The antibody Fv covered a mixed surface on an NADP-dependent oxidoreductase domain-containing protein from Eubacteriales. Its heavy chain lay along an exposed strand and neighbouring hydrophobic side chains, while its light chain met more polar loops and helical turns.

Target sequence: MTYLGENIPKLGFGLMRLPQNNGEIDIEQVKEMVDRFMAAGFTYFDTAFGYNEGKSEIAARQALVERYPRESYQLATKLPAWEANSAAEARAMFQTSLERTGAGYFDFYLLQL

Starting design: VH: QVQLVQSGAEVKKPGSSVKVSCKASGGTISHHPVSWVRQAPGQGLEWMGWILPIFESTNYAQKFQGRVIITADESSNTAYMELNSLKSEDTAVYYCAKPPSKLLEPGFFKINRYLQIWGQGTMVTVSS VL: DIVLTQTPLSLPVSLGDQASISCRSSQSFLHSSGNKNLHWYLQKPGQSPKLLIYKVSNRASGVPDRFSGSGSGTDFTLKISRVEAEDLGVYFCSQLDRYGHYTFGAGTKLELK

Computed backbone of the complex, before any changes:
């Protein structure tokens, strides 16, 4: 059985809506959620440039990228192409996502039009 | 399917630069990485770096940091590799290569990391 | 970071022999459903490298079924059930590190005795 052209289970971890404590992302709870997701055998993680004003991609770094071998998961990001006023802005957004996540590369990307 | 055709052989002096082109046909290079891999005579394969053309996002092997510049021109569907400060050790065949182009849904690209499509290679000889 | 050690470096064979080539990675894969970024290439004399096996065990298009790949953890094997003249050349394994950098093994030359 395949998902996104990979031999992986058909469930993803979306980082759009993360638990918060007093208006801040509760990173310890996110770590627990990531650990349970991985322990259940799932590997696909989905974030975006704009989620939680960039804090979701930073949370992905803290809870996933810094804690698991890079080859043990797939990571997707999304770029809001309609918000970019030039090709240079789109390039900067992509570079920012790489820096925020610390991922080195993405397995998937979506150009949101 | 996609084909990659590279520029012709070059003979260079030490200290100079070389720029090798890699033109694609049968598909765009924009949405998937184009890698450069070299092979010195009688030696193995050595990855130099890649570019993701749509974002001009580059990633270079540590060994070539500061000497290699990989670029792409989407309008001509061509990638380039420039190697500066050439030494005799840079004598090699230089290949461009790319993964299969995989579009899952409109705007949603899968970046495979295996190199399915290879150019024919460009011999660069560095001698005095 | 990743070191790929291929053995043997030279493999003399007769046509019709079974052949086995080893690739050992300095890093193991942690999940069976994670990324399997171990690939095999064949370079015939005077030609560009050609993708043979991707993701450990998947044959590339047009590759005969006498080629098979297997392995897990740090140990991977390419097998040829019956060597034909067109199979002669140098075989390279490759892997992707956490930063998206490719690493190649030193190669195994399959040649006639």
């Amino acid at each position: 059985m395949t998902y996104l052209g990979e031999n992986i289970p058909k469930l993803g971890f979306g980082l759009m809506r993360l638990p918060q404590n007093n208006g801040e992302i509760d990173i310890e709870q996110v770590k627990e959620m990531v650990d349970r997701f991985m322990a259940a055998g799932f590997t696909y993680f989905d974030t975006a440039f704009g989620y939680n004003e960039g804090k979701s991609e930073i949370a992905a770094r803290q809870a996933l990228v810094e804690r698991y071998p890079r080859e043990s998961y797939q990571l997707a990001t999304k770029l809001p192409a309609w918000e970019a006023n030039s090709a240079a802005e789109a390039r900067a957004m992509f570079q920012t996502s790489l820096e925020r996540t610390g991922a080195g590369y993405f397995d998937f990307y979506l150009l949101q039009l | 399917q996609v084909q990659l055709v590279q520029s012709g052989a070059e003979v260079k002096k030490p200290g100079s630069s070389v720029k090798v082109s890699c033109k694609a046909s049968g598909g765009t290079i924009s949405h998937h990485p184009v890698s450069w891999v070299r092979q010195a005579p009688g030696q193995g394969l050595e990855w130099m770096g890649w570019i993701l053309p749509i974002f001009e996002s580059t990633n270079y092997a540590q060994k070539f940091q500061g000497r290699v510049i990989i670029t792409a021109d989407e309008s001509s569907n061509t990638a380039y590799m420039e190697l500066n400060s050439l030494k005799s050790e840079d004598t090699a065949v230089y290949y461009c290569a790319k993964p299969p182009s995989k579009l899952l849904e409109p705007g949603f690209f899968k970046i495979n990391r295996y190199l399915q499509i290879w150019g024919q290679g460009t011999m660069v000889t560095v001698s005095s | 970071d990743i070191v790929l050690t291929q053995t043997p470096l030279s493999l003399p064979v007769s046509l019709g022999d079974q052949a086995s080539i080893s690739c050992r990675s300095s890093q193991s894969f942690l999940h069976s459903s994670g990324n399997k970024n171990l690939h095999w290439y064949l370079q015939k004399p005077g030609q560009s490298p050609k993708l043979l096996i991707y993701k450990v065990s998947n044959r590339a298009s047009g590759v005969p079924d006498r080629f098979s790949g297997s392995g897990s953890g740090t140990d991977f094997t390419l097998k040829i059930s019956r060597v034909e003249a067109e199979d002669l050349g140098v075989y390279f394994c490759s892997q992707l590190d956490r930063y998206g950098h490719y690493t190649f093994g030193a190669g195994t030359k399959l040649e006639l005795k």

All structures and binding outcomes here were predicted by computer, and none was measured. Binder residues carry the prefix H: (heavy) or L: (light), target residues carry none, and numbering is sequential along each chain. Each candidate was made from, and compared with, the best design so far, called the working design.

## Candidate 1

H:His31Gly + H:Pro100Glu scored far below the starting design and could not be placed reliably. In CDR-H1, H:His31 had hydrogen-bonded to Tyr109 through its backbone, while H:Pro100 in CDR-H3 had no steady contact. Adding glycine or removing proline can loosen a loop, so either might have been responsible.

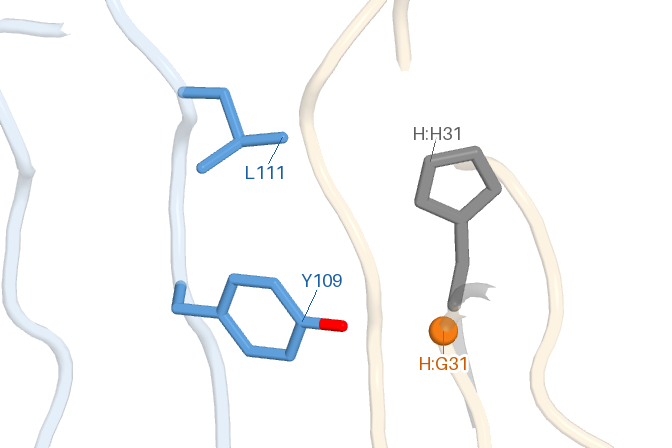
H:His31Gly near Tyr109 and Leu111, with the old side chain in gray, the new in orange and target residues in blue. These views use one predicted model apiece and draw its polar contacts as dashes; the text counts only contacts that most of the models share.

## Candidate 2

H:Phe109Met was predicted to bind more weakly. Methionine kept this CDR-H3 position's backbone hydrogen bond and side-chain contact with Tyr109, and also reached Leu111. A flat ring may have suited the tyrosine better than a flexible chain did.

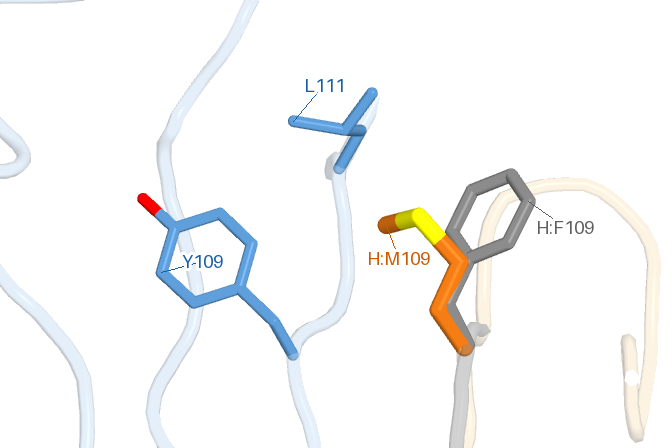
H:Phe109Met beside Tyr109 and Leu111.

## Candidate 3

With H:Phe108Tyr + H:Lys110Arg, the modelled interface deteriorated. In CDR-H3, H:Phe108 had nestled against Leu4, Phe108, Tyr109 and Leu110, but tyrosine retained only Leu110. Arginine preserved the salt bridge to Glu6 yet lost the lysine's hydrogen bonds to the Leu4 and Gly5 backbone. Either loss could have mattered.

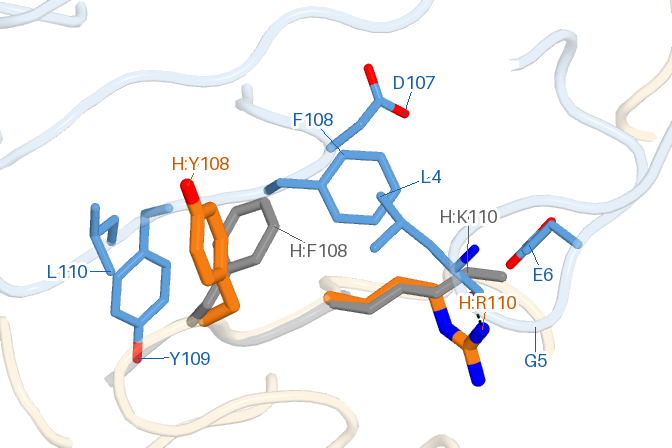
H:Phe108Tyr + H:Lys110Arg among Leu4, Gly5, Glu6, Phe108 and Leu110.

## Candidate 4

H:Leu104Phe ranked much lower, leaving the binding mode uncertain. The CDR-H3 leucine had rested against Leu4 and Phe108. Since the replacement was also hydrophobic, its larger, rigid shape was the likelier problem.

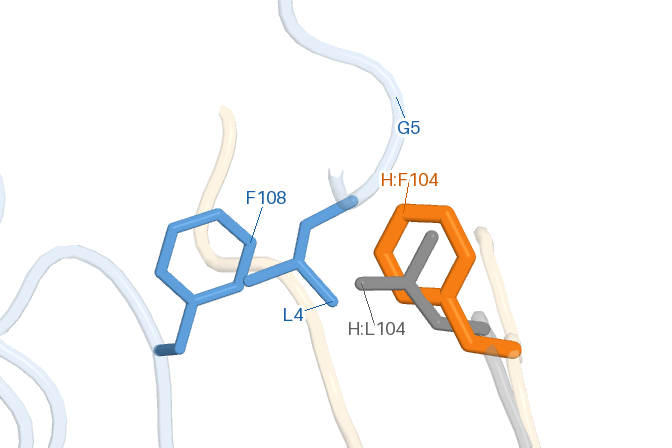
H:Leu104Phe near Leu4 and Phe108.

## Candidate 5

H:Phe108Leu + L:Arg98His was expected to hurt severely, and no dependable complex emerged. The pair removed the ring from the hydrophobic patch around Leu4 and Leu110 and shortened a CDR-L3 side chain that had lain against Arg70. Their effects could not be separated.

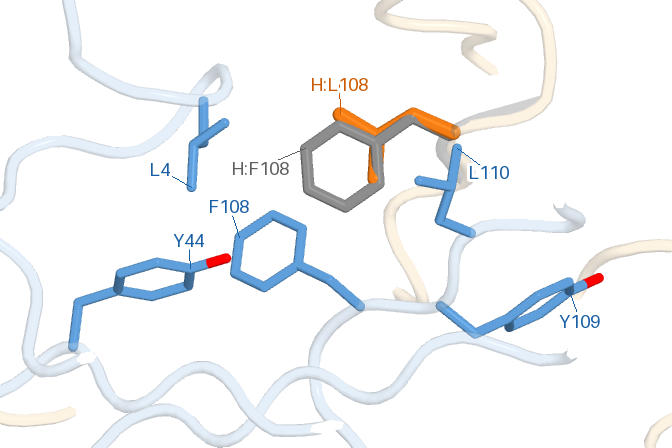
H:Phe108Leu with Leu4, Phe108, Tyr109 and Leu110.

## Candidate 6

L:Asn35His ranked about level with the working design and was not retained. The CDR-L1 asparagine had hydrogen-bonded to Gln74 and the backbone of Glu71 and Tyr73. Histidine kept only the Gln74 bond, but bonded to Thr43 and touched Ile8, while L:Ser33 lost its bond to Gly41. One polar network apparently substituted for another.

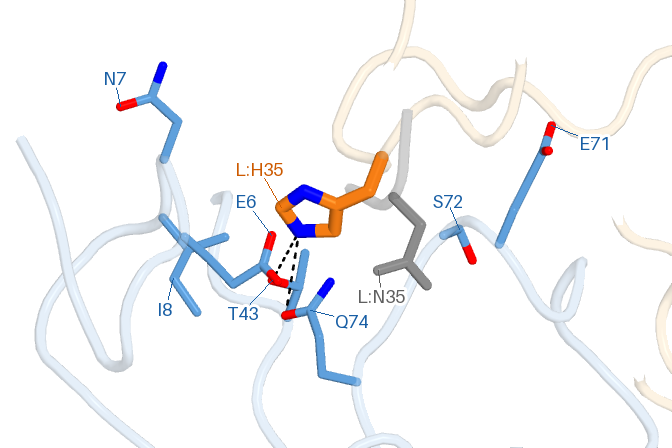
L:Asn35His among Ile8, Thr43, Glu71 and Gln74.

## Candidate 7

The modelled interface deteriorated sharply with H:Gly107Leu + H:Lys110Val, which had no trustworthy placement. H:Gly107 had paired its backbone with that of Leu111, where an added side chain might have crowded the loop. Valine, meanwhile, could supply neither the lysine's salt bridge nor its side-chain hydrogen bonds.

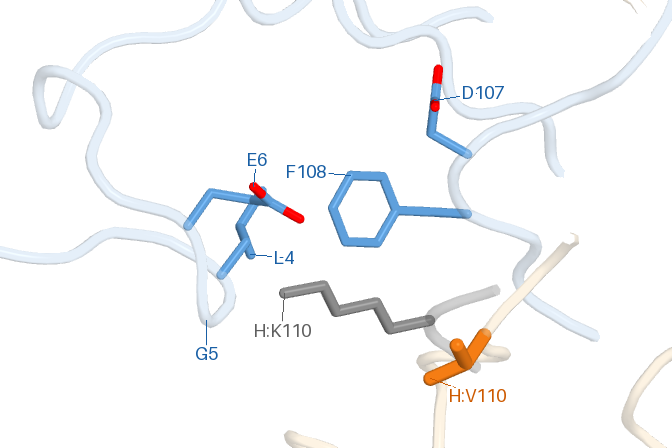
H:Lys110Val near Leu4, Gly5 and Glu6, with the variant laid onto the earlier design's pose.

## Candidate 8

H:Phe109Ile scored below the working design. Like methionine, isoleucine maintained the interactions with Tyr109 and added Leu111. The contacts alone did not explain the decline, but both aliphatic replacements pointed to a preference for the aromatic ring.

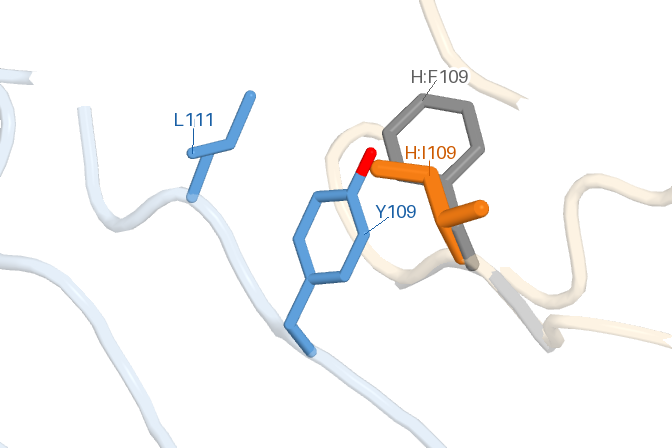
H:Phe109Ile beside Tyr109 and Leu111.

## Candidate 9

Weaker binding was predicted for H:Phe55Tyr + H:Arg113Tyr. In CDR-H2, H:Phe55 had sat among Leu79, Arg91, Phe94, Tyr109 and Leu111, and tyrosine traded Leu111 for Ala90. In CDR-H3, H:Tyr113 reproduced the arginine's contact with Tyr105 and hydrogen bond to the Phe106 backbone. Elsewhere, H:Phe108 lost Leu4 and L:Ser33 lost Gly41. A hydroxyl in a largely nonpolar pocket or the missing charge could each have contributed.

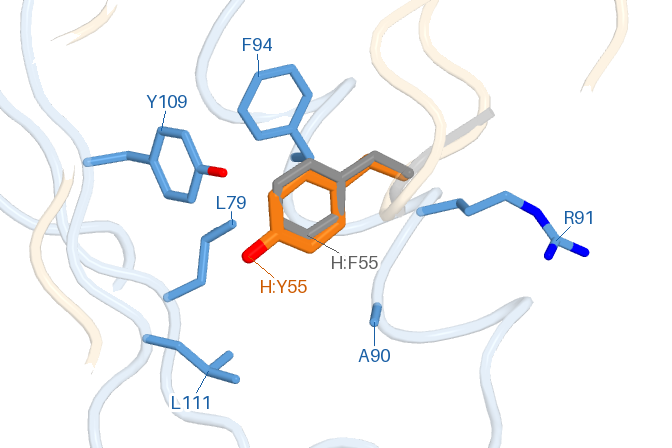
H:Phe55Tyr among Leu79, Ala90, Arg91, Phe94, Tyr109 and Leu111.

## Candidate 10

H:Phe109Arg + H:Ile111Arg ranked far lower and could not be positioned with confidence. Both original CDR-H3 residues had leaned on Tyr109, with their backbones bonded to Tyr109 and Asp107 respectively. Long, charged side chains may have disrupted this strand-like pairing, despite the acidic Asp107 nearby.

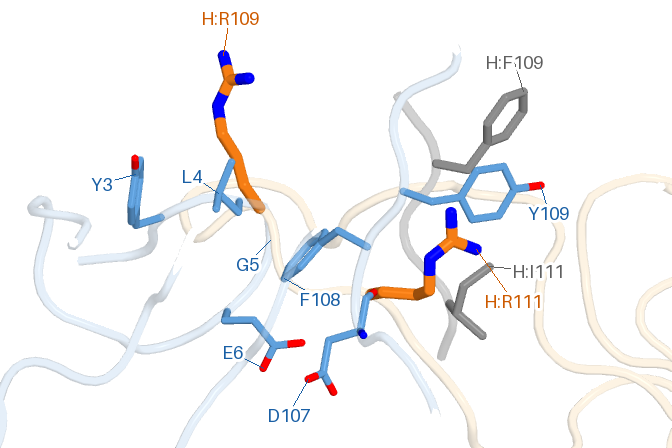
H:Phe109Arg + H:Ile111Arg near Asp107, Phe108 and Tyr109, with the variant laid onto the earlier design's pose.

## Candidate 11

H:Ser30Arg + H:Ser57Asn ranked higher and became the working design. Position 30 in CDR-H1 had no steady contact before or after, and H:Asn57 in CDR-H2 touched Phe94 as serine had. However, H:His31 gained a further hydrogen bond to Tyr109 and H:Ile54 reached the same residue, while L:Ser33 lost Gly41. The benefit may have been indirect and could not be assigned to either mutation.

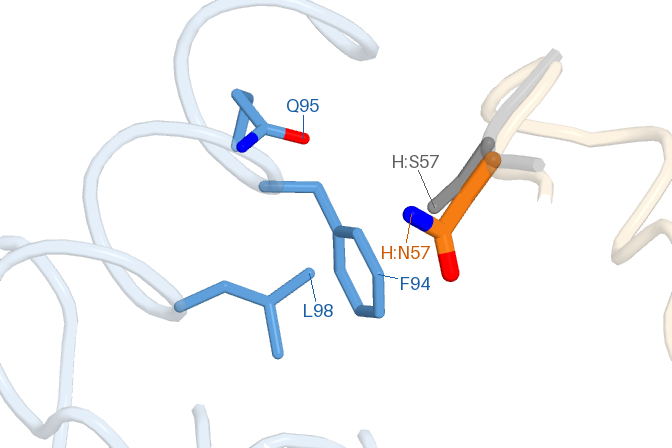
H:Ser57Asn near Phe94, Gln95 and Leu98.

## Candidate 12

H:Phe55Leu + L:Gly100Phe was predicted to bind far more weakly, with no reliable arrangement on the target. Leucine may have underfilled the pocket around Leu79 and Phe94. Alternatively, the new CDR-L3 ring may have lacked room where glycine had only grazed Tyr105.

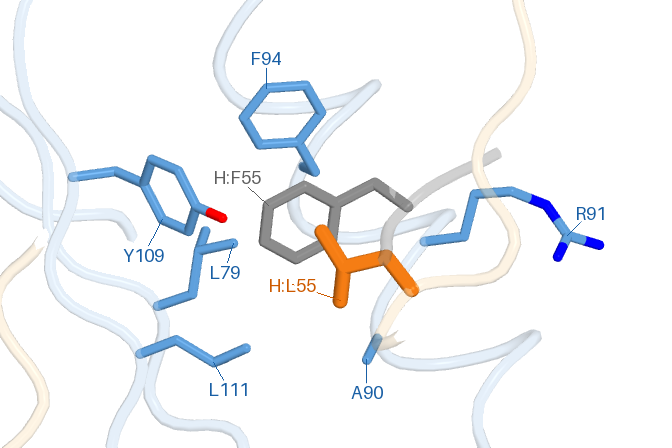
H:Phe55Leu among Leu79, Phe94, Tyr109 and Leu111.

## Candidate 13

H:Leu104Trp + L:Gly100Phe scored far below the working design, and its placement was unresolved. Tryptophan exceeded even the phenylalanine tried against Leu4 and Phe108, consistent with limited space there, although the added light-chain bulk was an equally possible cause.

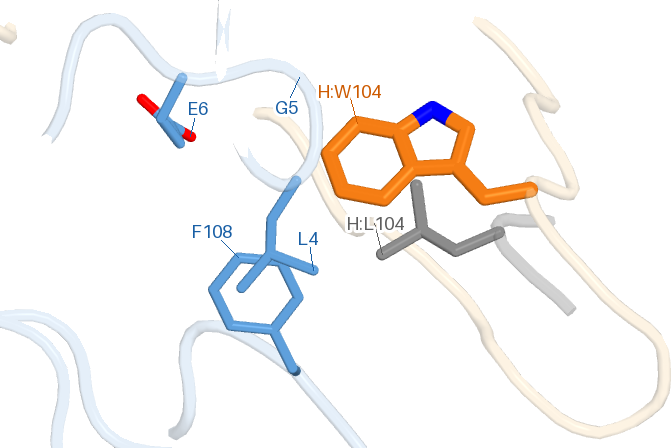
H:Leu104Trp near Leu4 and Phe108, with the variant laid onto the earlier design's pose.

## Candidate 14

The modelled interface improved with H:Lys102Ile + L:Asn37Tyr, and both were carried forward. In CDR-L1, L:Asn37 had only brushed Tyr105, whereas tyrosine hydrogen-bonded to Glu6. Position 102 in CDR-H3 made no steady contact with either side chain. Elsewhere, L:Phe29 gained Pro69, while H:Ile54, L:His31 and L:Ser33 lost contacts. This comparison alone could not apportion the gain.

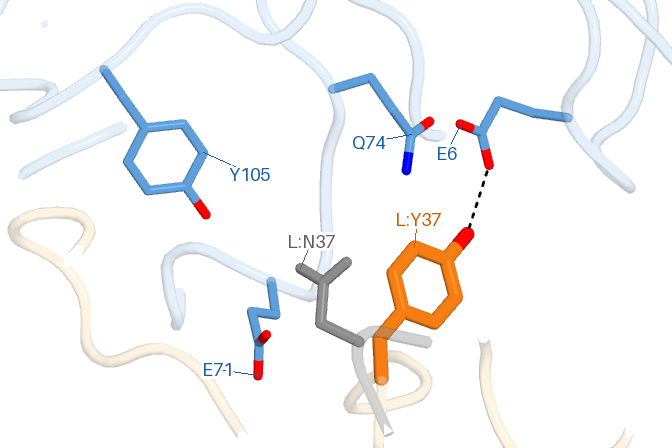
L:Asn37Tyr among Glu6, Glu71, Gln74 and Tyr105.

## Candidate 15

H:Phe55Leu + H:Phe108Asp was expected to hurt greatly and yielded no credible binding mode. It removed the rings from both hydrophobic patches, around Phe94 and around Leu110. Placing a carboxylate in the latter would probably have been costly, though neither mutation was tested alone.

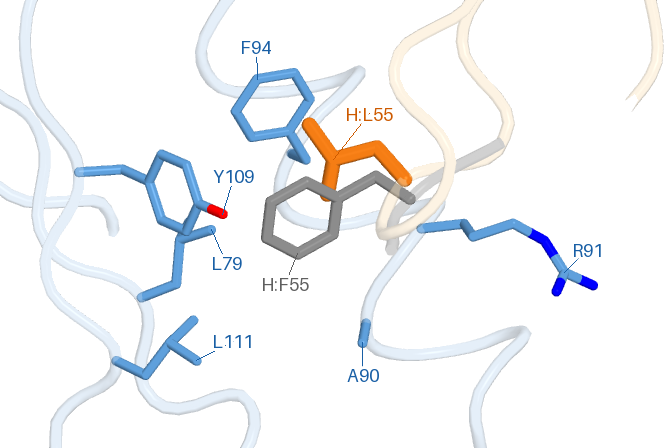
H:Phe55Leu near Leu79, Arg91, Phe94 and Tyr109, with the variant laid onto the earlier design's pose.

## Candidate 16

L:Tyr37Asn, a reversion, was predicted to bind more tightly and became the working design. Asparagine exchanged the bond to Glu6 for one to Glu71. Its neighbour L:Asn35 regained bonds to Gln74 and the Tyr73 backbone, and H:Phe55 reached Trp82, though L:Phe29 left Pro69. The smaller amide apparently suited this polar region better. Now the sole difference from candidate 11, H:Lys102Ile evidently accounted for the earlier gain, for reasons the contacts did not reveal.

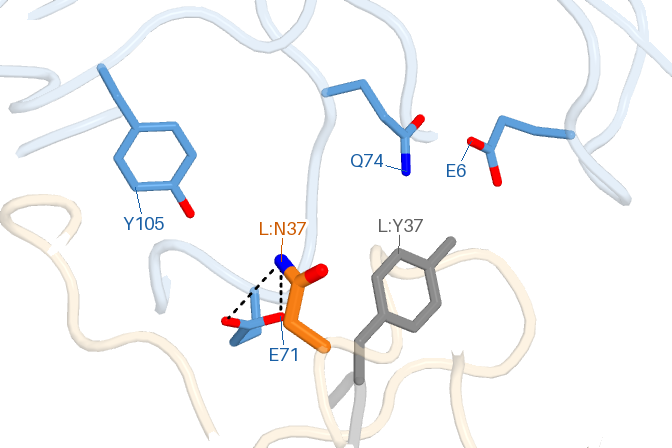
L:Tyr37Asn among Glu6, Glu71, Gln74 and Tyr105.

## Candidate 17

L:Ser33Asn + L:Asn37Tyr ranked lower. In CDR-L1, L:Asn33 touched Thr43 but lacked the serine's bond to the Gly41 backbone, and L:Tyr37 bonded to Asp107 instead of Glu71. L:Asn35 lost its Tyr73 bond, and H:Ile54 and H:Phe55 lost Trp82. Tyrosine had already scored below asparagine at position 37, so the effect of L:Ser33Asn remained unclear.

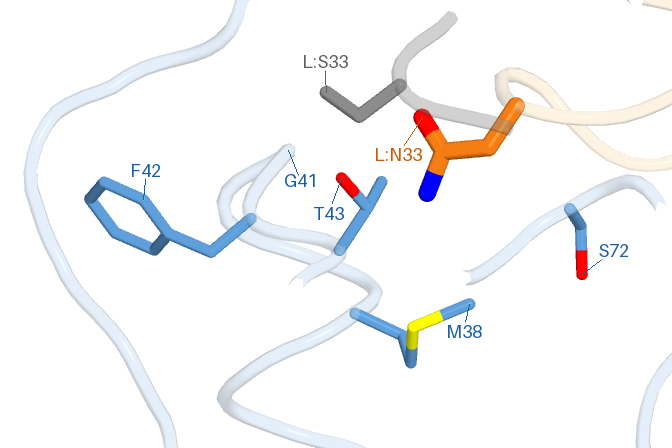
L:Ser33Asn near Met38, Gly41 and Thr43, with the old binder laid onto the new pose.

## The resulting design

Candidate 16 was the best overall. It carried H:Ser30Arg + H:Ser57Asn + H:Lys102Ile, ranked far above the start and had a confidently predicted interface.

Final design: VH: QVQLVQSGAEVKKPGSSVKVSCKASGGTIRHHPVSWVRQAPGQGLEWMGWILPIFENTNYAQKFQGRVIITADESSNTAYMELNSLKSEDTAVYYCAKPPSILLEPGFFKINRYLQIWGQGTMVTVSS VL: DIVLTQTPLSLPVSLGDQASISCRSSQSFLHSSGNKNLHWYLQKPGQSPKLLIYKVSNRASGVPDRFSGSGSGTDFTLKISRVEAEDLGVYFCSQLDRYGHYTFGAGTKLELK

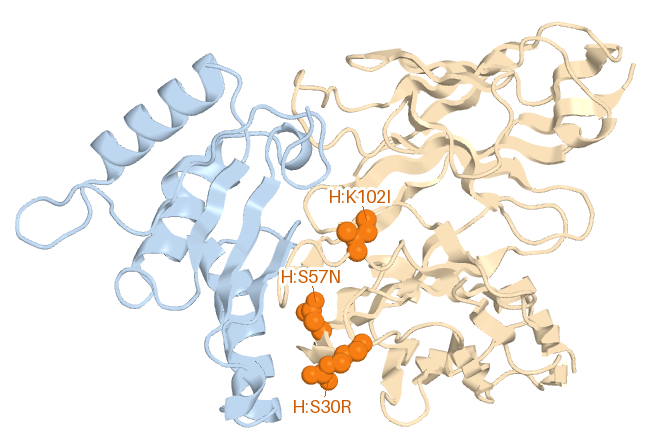
The final complex, with the target in pale blue, the binder in pale orange and side chains differing from the start as orange spheres.

The predictions favored a CDR-H3 whose backbone paired with Asp107, Tyr109 and Leu111 through H:Ile111, H:Phe109 and H:Gly107. Single mutations supported an aromatic ring at H:109 and a compact aliphatic side chain at H:104. Paired mutations suggested, less firmly, keeping phenylalanine at H:55 and H:108 for the hydrophobic patches and lysine at H:110 for Glu6 and the adjacent backbone. Around Glu71 and Gln74, modest polar side chains were favored: asparagine at L:37, and asparagine or histidine at L:35.

The changes to avoid, on these predictions, were aromatic bulk at H:104 or L:37, loss of the phenylalanine rings and, more tentatively, new charges along the paired strand. The retained gains came from the margins, including isoleucine at H:102, while every candidate that altered the hydrophobic centre of the interface ranked lower.